Designing a minibinder against a Bacteroidaceae DUF3887 protein

An arginine stood out from a helix of the target, with acidic residues on either side of it. The target was a DUF3887 domain-containing protein from Bacteroidaceae, and the starting design was a 65-residue minibinder. No experimental measurements were used; all structures and binding effects were computational predictions.

Target sequence: MKQMMLLICCLLPIFSSCSSDESSTANFTVRYQEHSPWTIDPAIVETILEYQDQQQLINNSIPITIDHAELTDEDLRDMAMQAAGQAFQNMEKYDYNQVIRDAGLSVSEPVTLTISYQVGLIGNWGDDFISYVSFPLKINLQ

Starting design: MEEIIEEMKKELKEKYLKYFKKQADDPDDVLYGHARFQMKDKDGNKVVLEFDVEYSNGEVSIYYN

Backbone model:
């Protein structure tokens, strides 16, 4: 049994060496776009965004790798959508009510805060030719 | 160009529906998204395609601008 486990480990590197050599990686970043309602206490939004920055959820780098060398416009579109999916999944893990409570903040009545984010290529933000997708994060504050 | 736009709308609808279903806990929720893509037309000219996304009543609608 111990000898068989050693043989299995030796075989794993052989399988890995059969991988394709051609791949491309593009790096995407997430940035704040806007929020609703505009009338919410700005300290609440700032606190959430500062926390997200600290957790590398925004102003970050999301690498997306595909299995061929040349990136087409279609590839970059699909990769941006994939990066947006990862960004959303990473953001939804956190309890933002707890984040604002820990900062000593509260809302006077329940409110739904919706924050919109953009995901696009690093270094191309604001360019007329930039590609991005936006997605919302809904936070029910109490 | 029209066929590419319709393919892109279909892809966006599927992807955004996944995002919005996780967030919508009220059947009356309305959520919005936006997508902006640079691509080349059949003549090789750069074009920018923009789409507005709306989630309402459990469904996603895609509007090409």
């Amino acid at each position: 049994m111990k000898q068989m486990m050693l043989l299995i480990c030796c075989l794993l590197p052989i399988f890995s060496s059969c991988s394709s050599d051609e791949s491309s990686t593009a790096n995407f970043t997430v940035r704040y776009q806007e929020h609703s309602p505009w009338t919410i206490d700005p300290a609440i939004v700032e606190t959430i965004l500062e926390y997200q920055d600290q957790q590398q959820l925004i102003n970050n780098s999301i690498p997306i790798t595909i299995d061929h060398a040349e990136l087409t416009d279609e590839d970059l579109r699909d990769m941006a959508m994939q990066a947006a999916g990862q960004a959303f999944q990473n953001m939804e893990k956190y309890d933002y009510n707890q984040v604002i409570r820990d900062a000593g903040l509260s809302v006077s009545e329940p409110v739904t805060l919706t924050i919109s984010y953009q995901v696009g290529l690093i270094g191309n933000w604001g360019d007329d030719f930039i590609s991005y997708v936006s997605f919302p994060l809904k936070i029910n504050l109490q | 160009m029209e066929e590419i736009i319709e393919e892109m709308k279909k892809e966006l609808k599927e992807k955004y529906l996944k995002y919005f279903k996780k967030q919508a806990d009220d059947p009356d929720d309305v959520l919005y998204g936006h997508a902006r893509f640079q691509m080349k037309d059949k003549d090789g000219n750069k074009v920018v395609l923009e789409f507005d996304v709306e989630y309402s009543n459990g469904e996603v609608s895609i509007y090409y601008n």

The arginine was the target's R77, flanked by D73, E74 and D78. Farther along, M81 and F88 offered nonpolar surface, and beside them ran a target strand from Y132 to N140. The binder laid its first helix across this site and paired its first strand with the target's. In each round, a script made one or two substitutions in the best design so far, called the current lead.

1. The first substitution was M39E, in the binder's first strand, where methionine had packed against the target's D73. With M39E applied, predicted binding was enhanced, and the variant became the current lead. The glutamate still lay against D73 but also reached the target's R77, packing on it and forming a salt bridge. Pairing with the arginine apparently outweighed the cost of sitting near another negative charge.

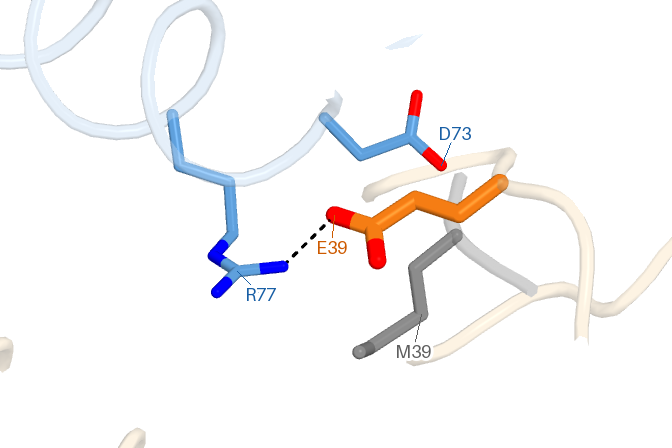
M39E is shown with the old side chain in gray, the new one in orange, and the target's D73 and R77 in blue. In every panel, a dashed line is a polar contact in that particular model; the discussion ignores those that don't recur across predictions.

2. This round combined Y16F and E39W. Y16, in the binder's first helix, had packed on the target's M81 and hydrogen-bonded to the backbone of S134, while E39 had paired with R77. The double variant was predicted to bind far less tightly than the current lead and was dropped. F16 touched the target's M81 and V133 but had no hydroxyl for the hydrogen bond, and W39 touched only D73. Backbone hydrogen bonds from the binder's H34 to S134 and from K40 to D73 also disappeared. Trading polar links for nonpolar contact probably hurt, though the blame could not be divided.

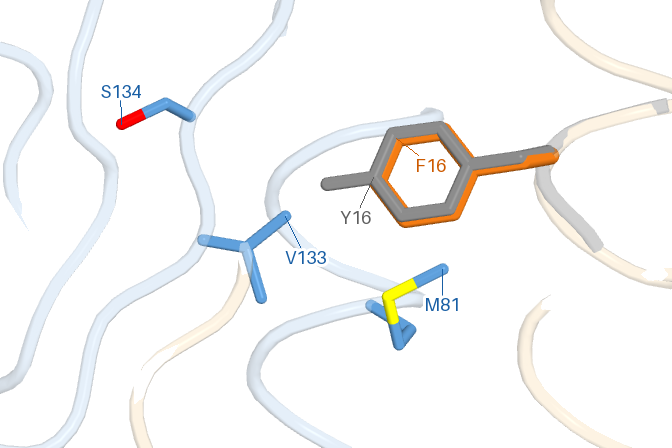
Y16F is shown with the target's M81, V133 and S134.

3. E39Y put a tyrosine in place of the binder glutamate that had contacted the target's D73 and R77. If it went ahead, the current lead was expected to remain the better binder, so E39 stayed. The tyrosine only grazed D73 and lost R77 altogether. A bulky ring seemed poorly shaped for this spot between charged residues.

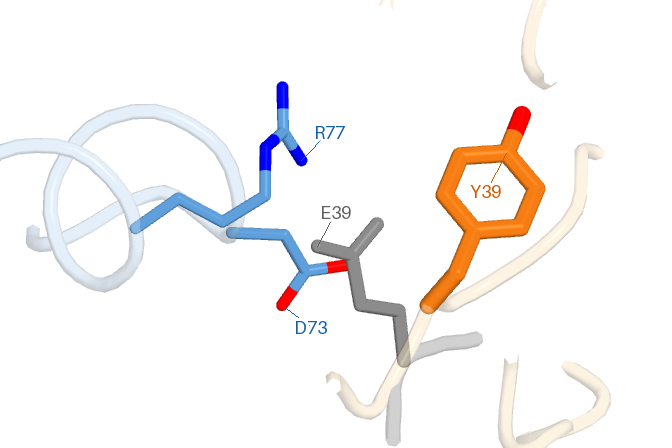
E39Y is shown with the target's D73 and R77.

4. E39N replaced the same glutamate, the partner of the target's R77, with a shorter, neutral amide. With E39N applied, predicted binding was roughly maintained, and the lead kept E39. The asparagine packed on D73 and hydrogen-bonded to R77, while the binder's K22 gained contact with the target's E92. A polar link to the arginine may therefore have mattered more than a full charge, especially since an amide avoids repulsion from D73.

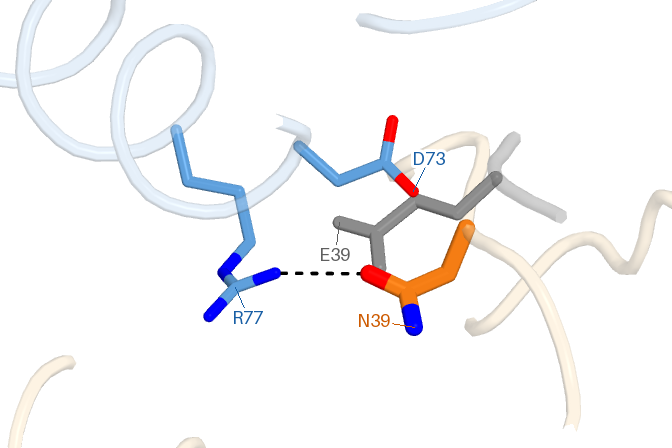
E39N is shown with the target's D73 and R77.

5. Y19E changed a residue in the binder's first helix. In the current lead, this tyrosine had packed on the target's F88, F135 and P136 and hydrogen-bonded to the P136 backbone. Taken alone, the Y19E variant was predicted to bind more tightly, and it became the new lead. Yet the glutamate only brushed the target's M81 and G85, and the binder's K22 lost both F88 and its salt bridge to E92. The binder's K15 gained contact with the target's D78, and E11 no longer sat close to that like charge. The helix may have settled differently without the ring, but the contacts did not clearly explain the gain.

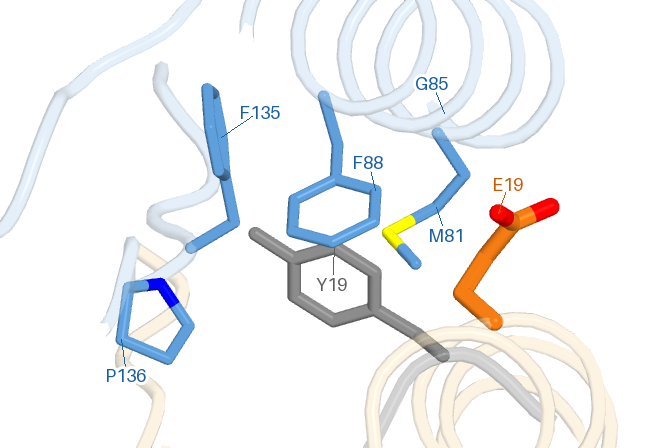
Y19E is shown with the target's M81, G85, F88, F135 and P136.

6. H34Y fell in the binder's first strand, where histidine had packed on the target's Y132 and made backbone hydrogen bonds with S134. If it went ahead, the current lead was expected to be the better binder by a wide margin, so H34 was retained. The tyrosine kept the same contacts, which left the loss unexplained.

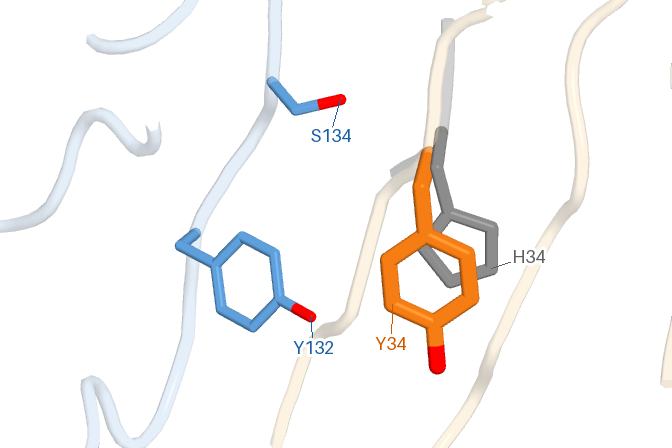
H34Y is shown with the target's Y132 and S134.

7. F37W and Q38N changed neighbors in the binder's first strand. F37 had packed on the target's R77 and V133, while Q38 had touched I130 and hydrogen-bonded to S131 through its backbone. With both applied, predicted binding was reduced, and neither was kept. W37 added contacts with the target's A80 and S131, and N38 preserved those of the glutamine. The larger ring may have crowded the space between the target's helix and strand, but its effect could not be separated from that of N38.

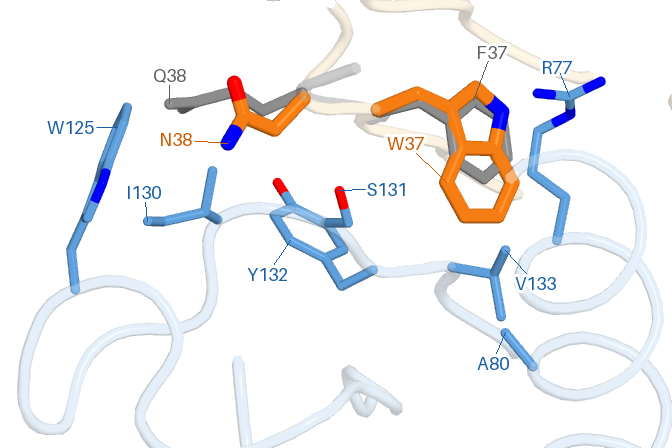
F37W and Q38N are shown with nearby target residues, including R77, A80, I130, S131 and V133.

8. L31A shortened a leucine in the binder's first strand that had rested on the target's P136. Taken alone, the L31A variant was predicted to bind far less tightly than the current lead and was discarded. It could not be placed reliably on the target, so no new contacts could be read. The leucine probably supplied nonpolar packing against the proline ring that a methyl group could not replace, and it may also have supported the binder's own fold.

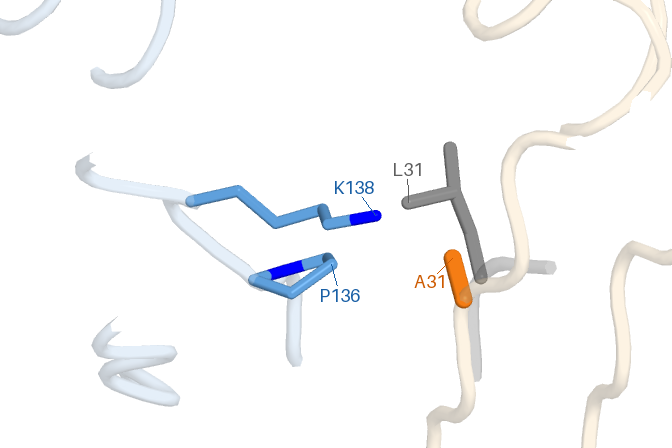
L31A is shown near the target's P136 and K138, with the variant laid onto the earlier design's pose.

9. F37L exchanged the binder's ring against the target's R77 and V133 for a smaller, branched side chain. If it went ahead, the current lead was expected to remain the stronger binder, so F37 stayed. The leucine kept R77 but no longer reached V133, and the binder's E39 lost its packing on D73. New contacts from the binder's K15, a salt bridge to the target's E74 and packing on R77, evidently did not compensate. Phenylalanine seemed well sized to span the target's helix and strand.

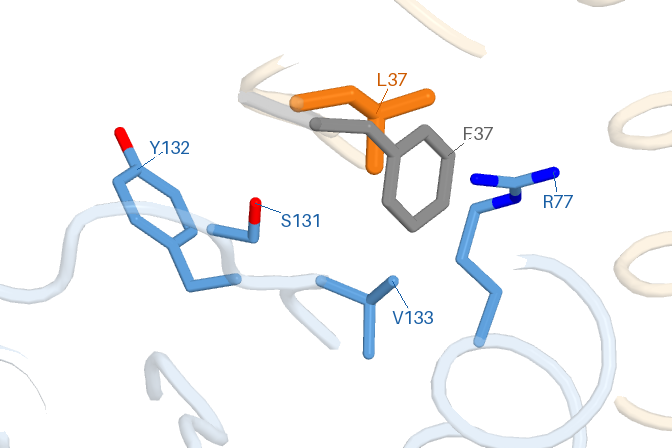
F37L is shown with the target's R77, S131, Y132 and V133.

10. This round paired M8D, in the binder's first helix, with L31P, in its first strand. M8 had packed on the target's R77, and L31 on P136. With both applied, predicted binding was greatly reduced, and the lead was unchanged. D8 found no steady partner, and P31 barely reached the target's K138. The binder's helix also appeared to shift: E11 lost its salt bridge to R77, Y16 left M81, and F20 moved from P136 to A84 and G85, while E19 met Q82. Aspartate is a poor helix former and proline disrupts strands, so either could have contributed.

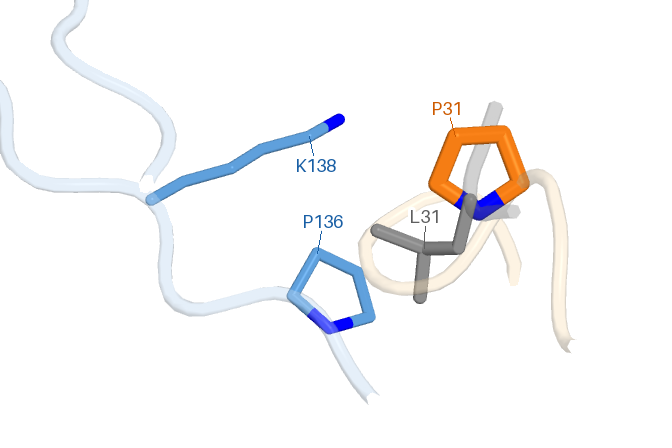
L31P is shown with the target's P136 and K138.

11. E7K reversed the charge of a residue in the binder's first helix that had made no steady contact with the target. Taken alone, the E7K variant was predicted to bind about as tightly as the current lead, and it was not carried forward. K7 formed a salt bridge with the target's E74, and the binder's A35 gained packing on V133. An ion pair at the rim probably added little because water competes well for exposed charges.

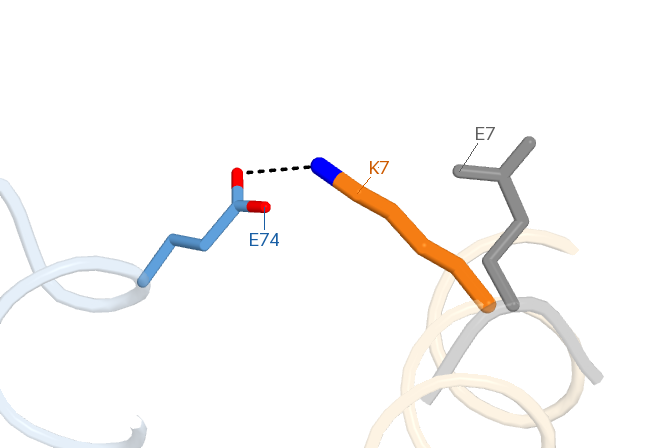
E7K is shown with the target's E74.

12. D26S altered a binder loop residue with no lasting target contact. If it went ahead, the current lead was expected to be roughly matched as a binder, and D26 was left in place. The serine found no partner either, so the position was probably too far from the target to matter much.

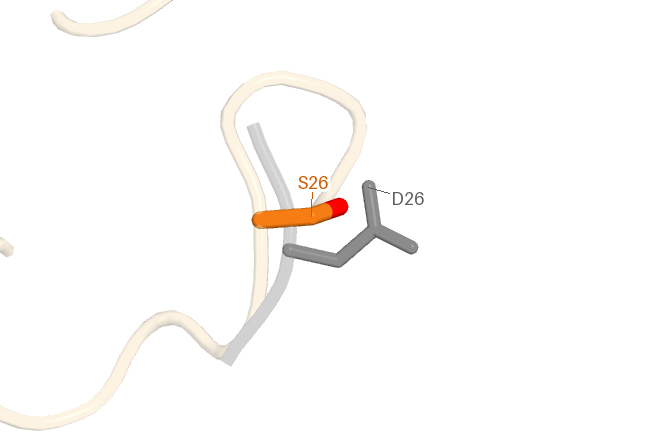
D26S is shown, with no target residue close enough to be drawn.

13. A35L and E39D both fell in the binder's first strand. A35 had lightly touched the target's Y132 and V133, and E39 had contacted D73 and paired with R77. With both applied, predicted binding was sharply reduced, and the pair was rejected. No dependable bound arrangement emerged. Leucine may have been too large beside the paired strands, or aspartate may have kept the repulsion from D73 while pairing less well with R77.

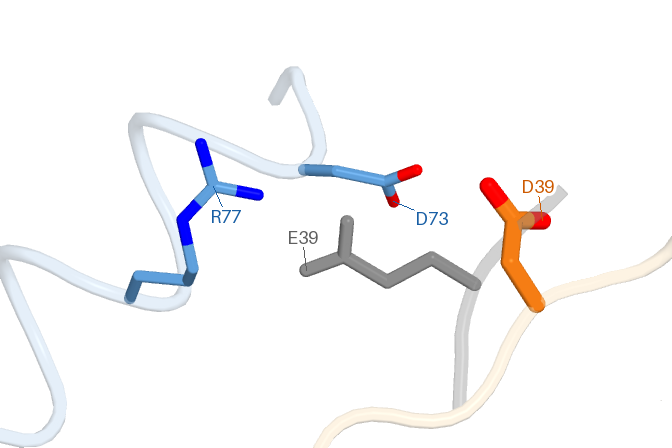
E39D is shown near the target's D73 and R77, with the variant laid onto the earlier design's pose.

14. E11L replaced a glutamate in the binder's first helix that had formed a salt bridge with the target's R77 while lying near the like-charged E74. Taken alone, the E11L variant was predicted to bind much less tightly than the current lead, so E11 stayed. The leucine packed on R77 without pairing with its charge, and the binder's K15 lost its packing on the target's D78. A nonpolar side chain probably suited this highly charged patch poorly.

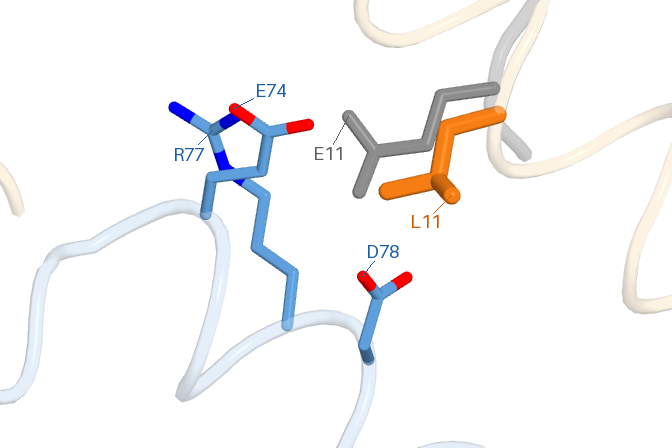
E11L is shown with the target's E74, R77 and D78.

15. E19M and K22R changed adjacent turns of the binder's first helix. E19 had only skimmed the target's M81 and G85, and K22 had no steady contact in the current lead. If both went ahead, that lead was expected to be outperformed, and the variant took its place. M19 packed on the target's F88 and F135, while R22 packed on F88 and formed a salt bridge with E92. The binder's L12 also gained M81, and Q23 gained a hydrogen bond to the P136 backbone. Flexible methionine may have fitted the aromatic patch more easily than the original tyrosine, though neither substitution was tested alone. The gain came even though the binder's E11 lost its salt bridge to R77 and K15 lost its own to D78, so the E11 bridge alone may not have explained round 14.

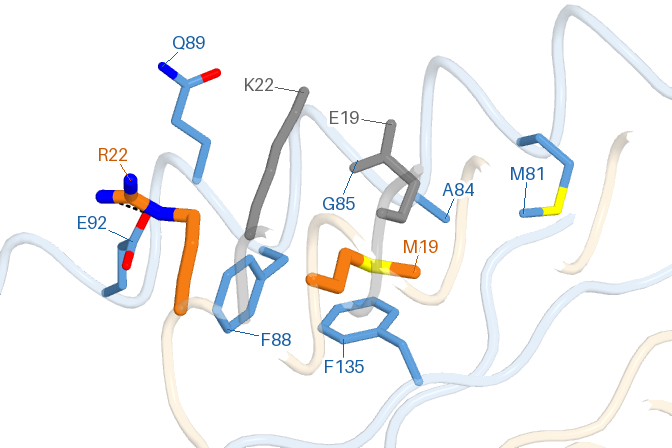
E19M and K22R are shown with nearby target residues, including M81, G85, F88, E92 and F135.

16. This round combined A35E and E39A in the binder's first strand. A35 had sat at the edge of contact with the target's Y132 and V133, and E39 had paired with R77. With both applied, predicted binding was greatly reduced, and neither was kept. The position of the variant on the target was too uncertain to assign contacts. Placing a charge near V133 and removing a polar partner of R77 were both plausible causes.

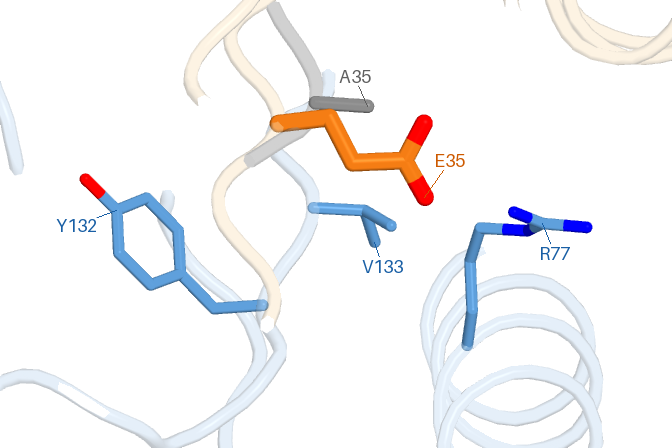
A35E is shown with the target's R77, Y132 and V133.

The best design overall came from round 15. It differed from the start by M39E, Y19M (reached through Y19E) and K22R. It was predicted to bind far better than the starting design, and its modelled interface was a confident one.

Final design: MEEIIEEMKKELKEKYLKMFKRQADDPDDVLYGHARFQEKDKDGNKVVLEFDVEYSNGEVSIYYN

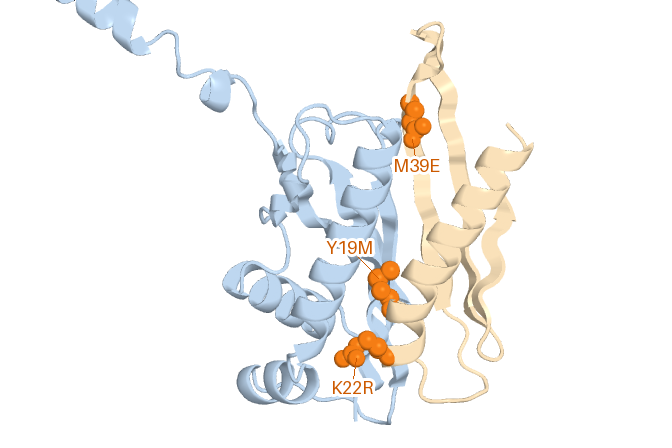
The whole final complex is shown with the target in pale blue, the binder in pale orange, and the side chains that differ from the start as orange spheres.

Around the target's R77, the predictions favored a mixture of polar partners and nonpolar packing. Binder position 39 did best with glutamate or asparagine, both of which reached the arginine, and position 11 preferred glutamate to leucine. Position 37 favored phenylalanine, which spanned R77 and V133. At the target's F88, F135 and E92, the favored pair was methionine at binder position 19 and arginine at 22.

Along the target's strand, the predictions favored keeping the binder's L31 against P136 and H34 against Y132 and S134. The best design also retained the binder's M8 on R77, Y16 on M81 and S134, and the small A35, although these were only changed alongside other residues. Its remaining links, including R36 paired with the target's Y132 and Q23, D25 and D29 around K138, were never directly tested.

The predictions argued against large rings at binder position 39, tyrosine at 34, leucine at 11 or 37, and alanine at 31. More tentatively, they disfavored proline at 31 and larger side chains at 35. Changes at the rim, at positions 7 and 26, made little difference, and additional contacts did not by themselves mean tighter predicted binding.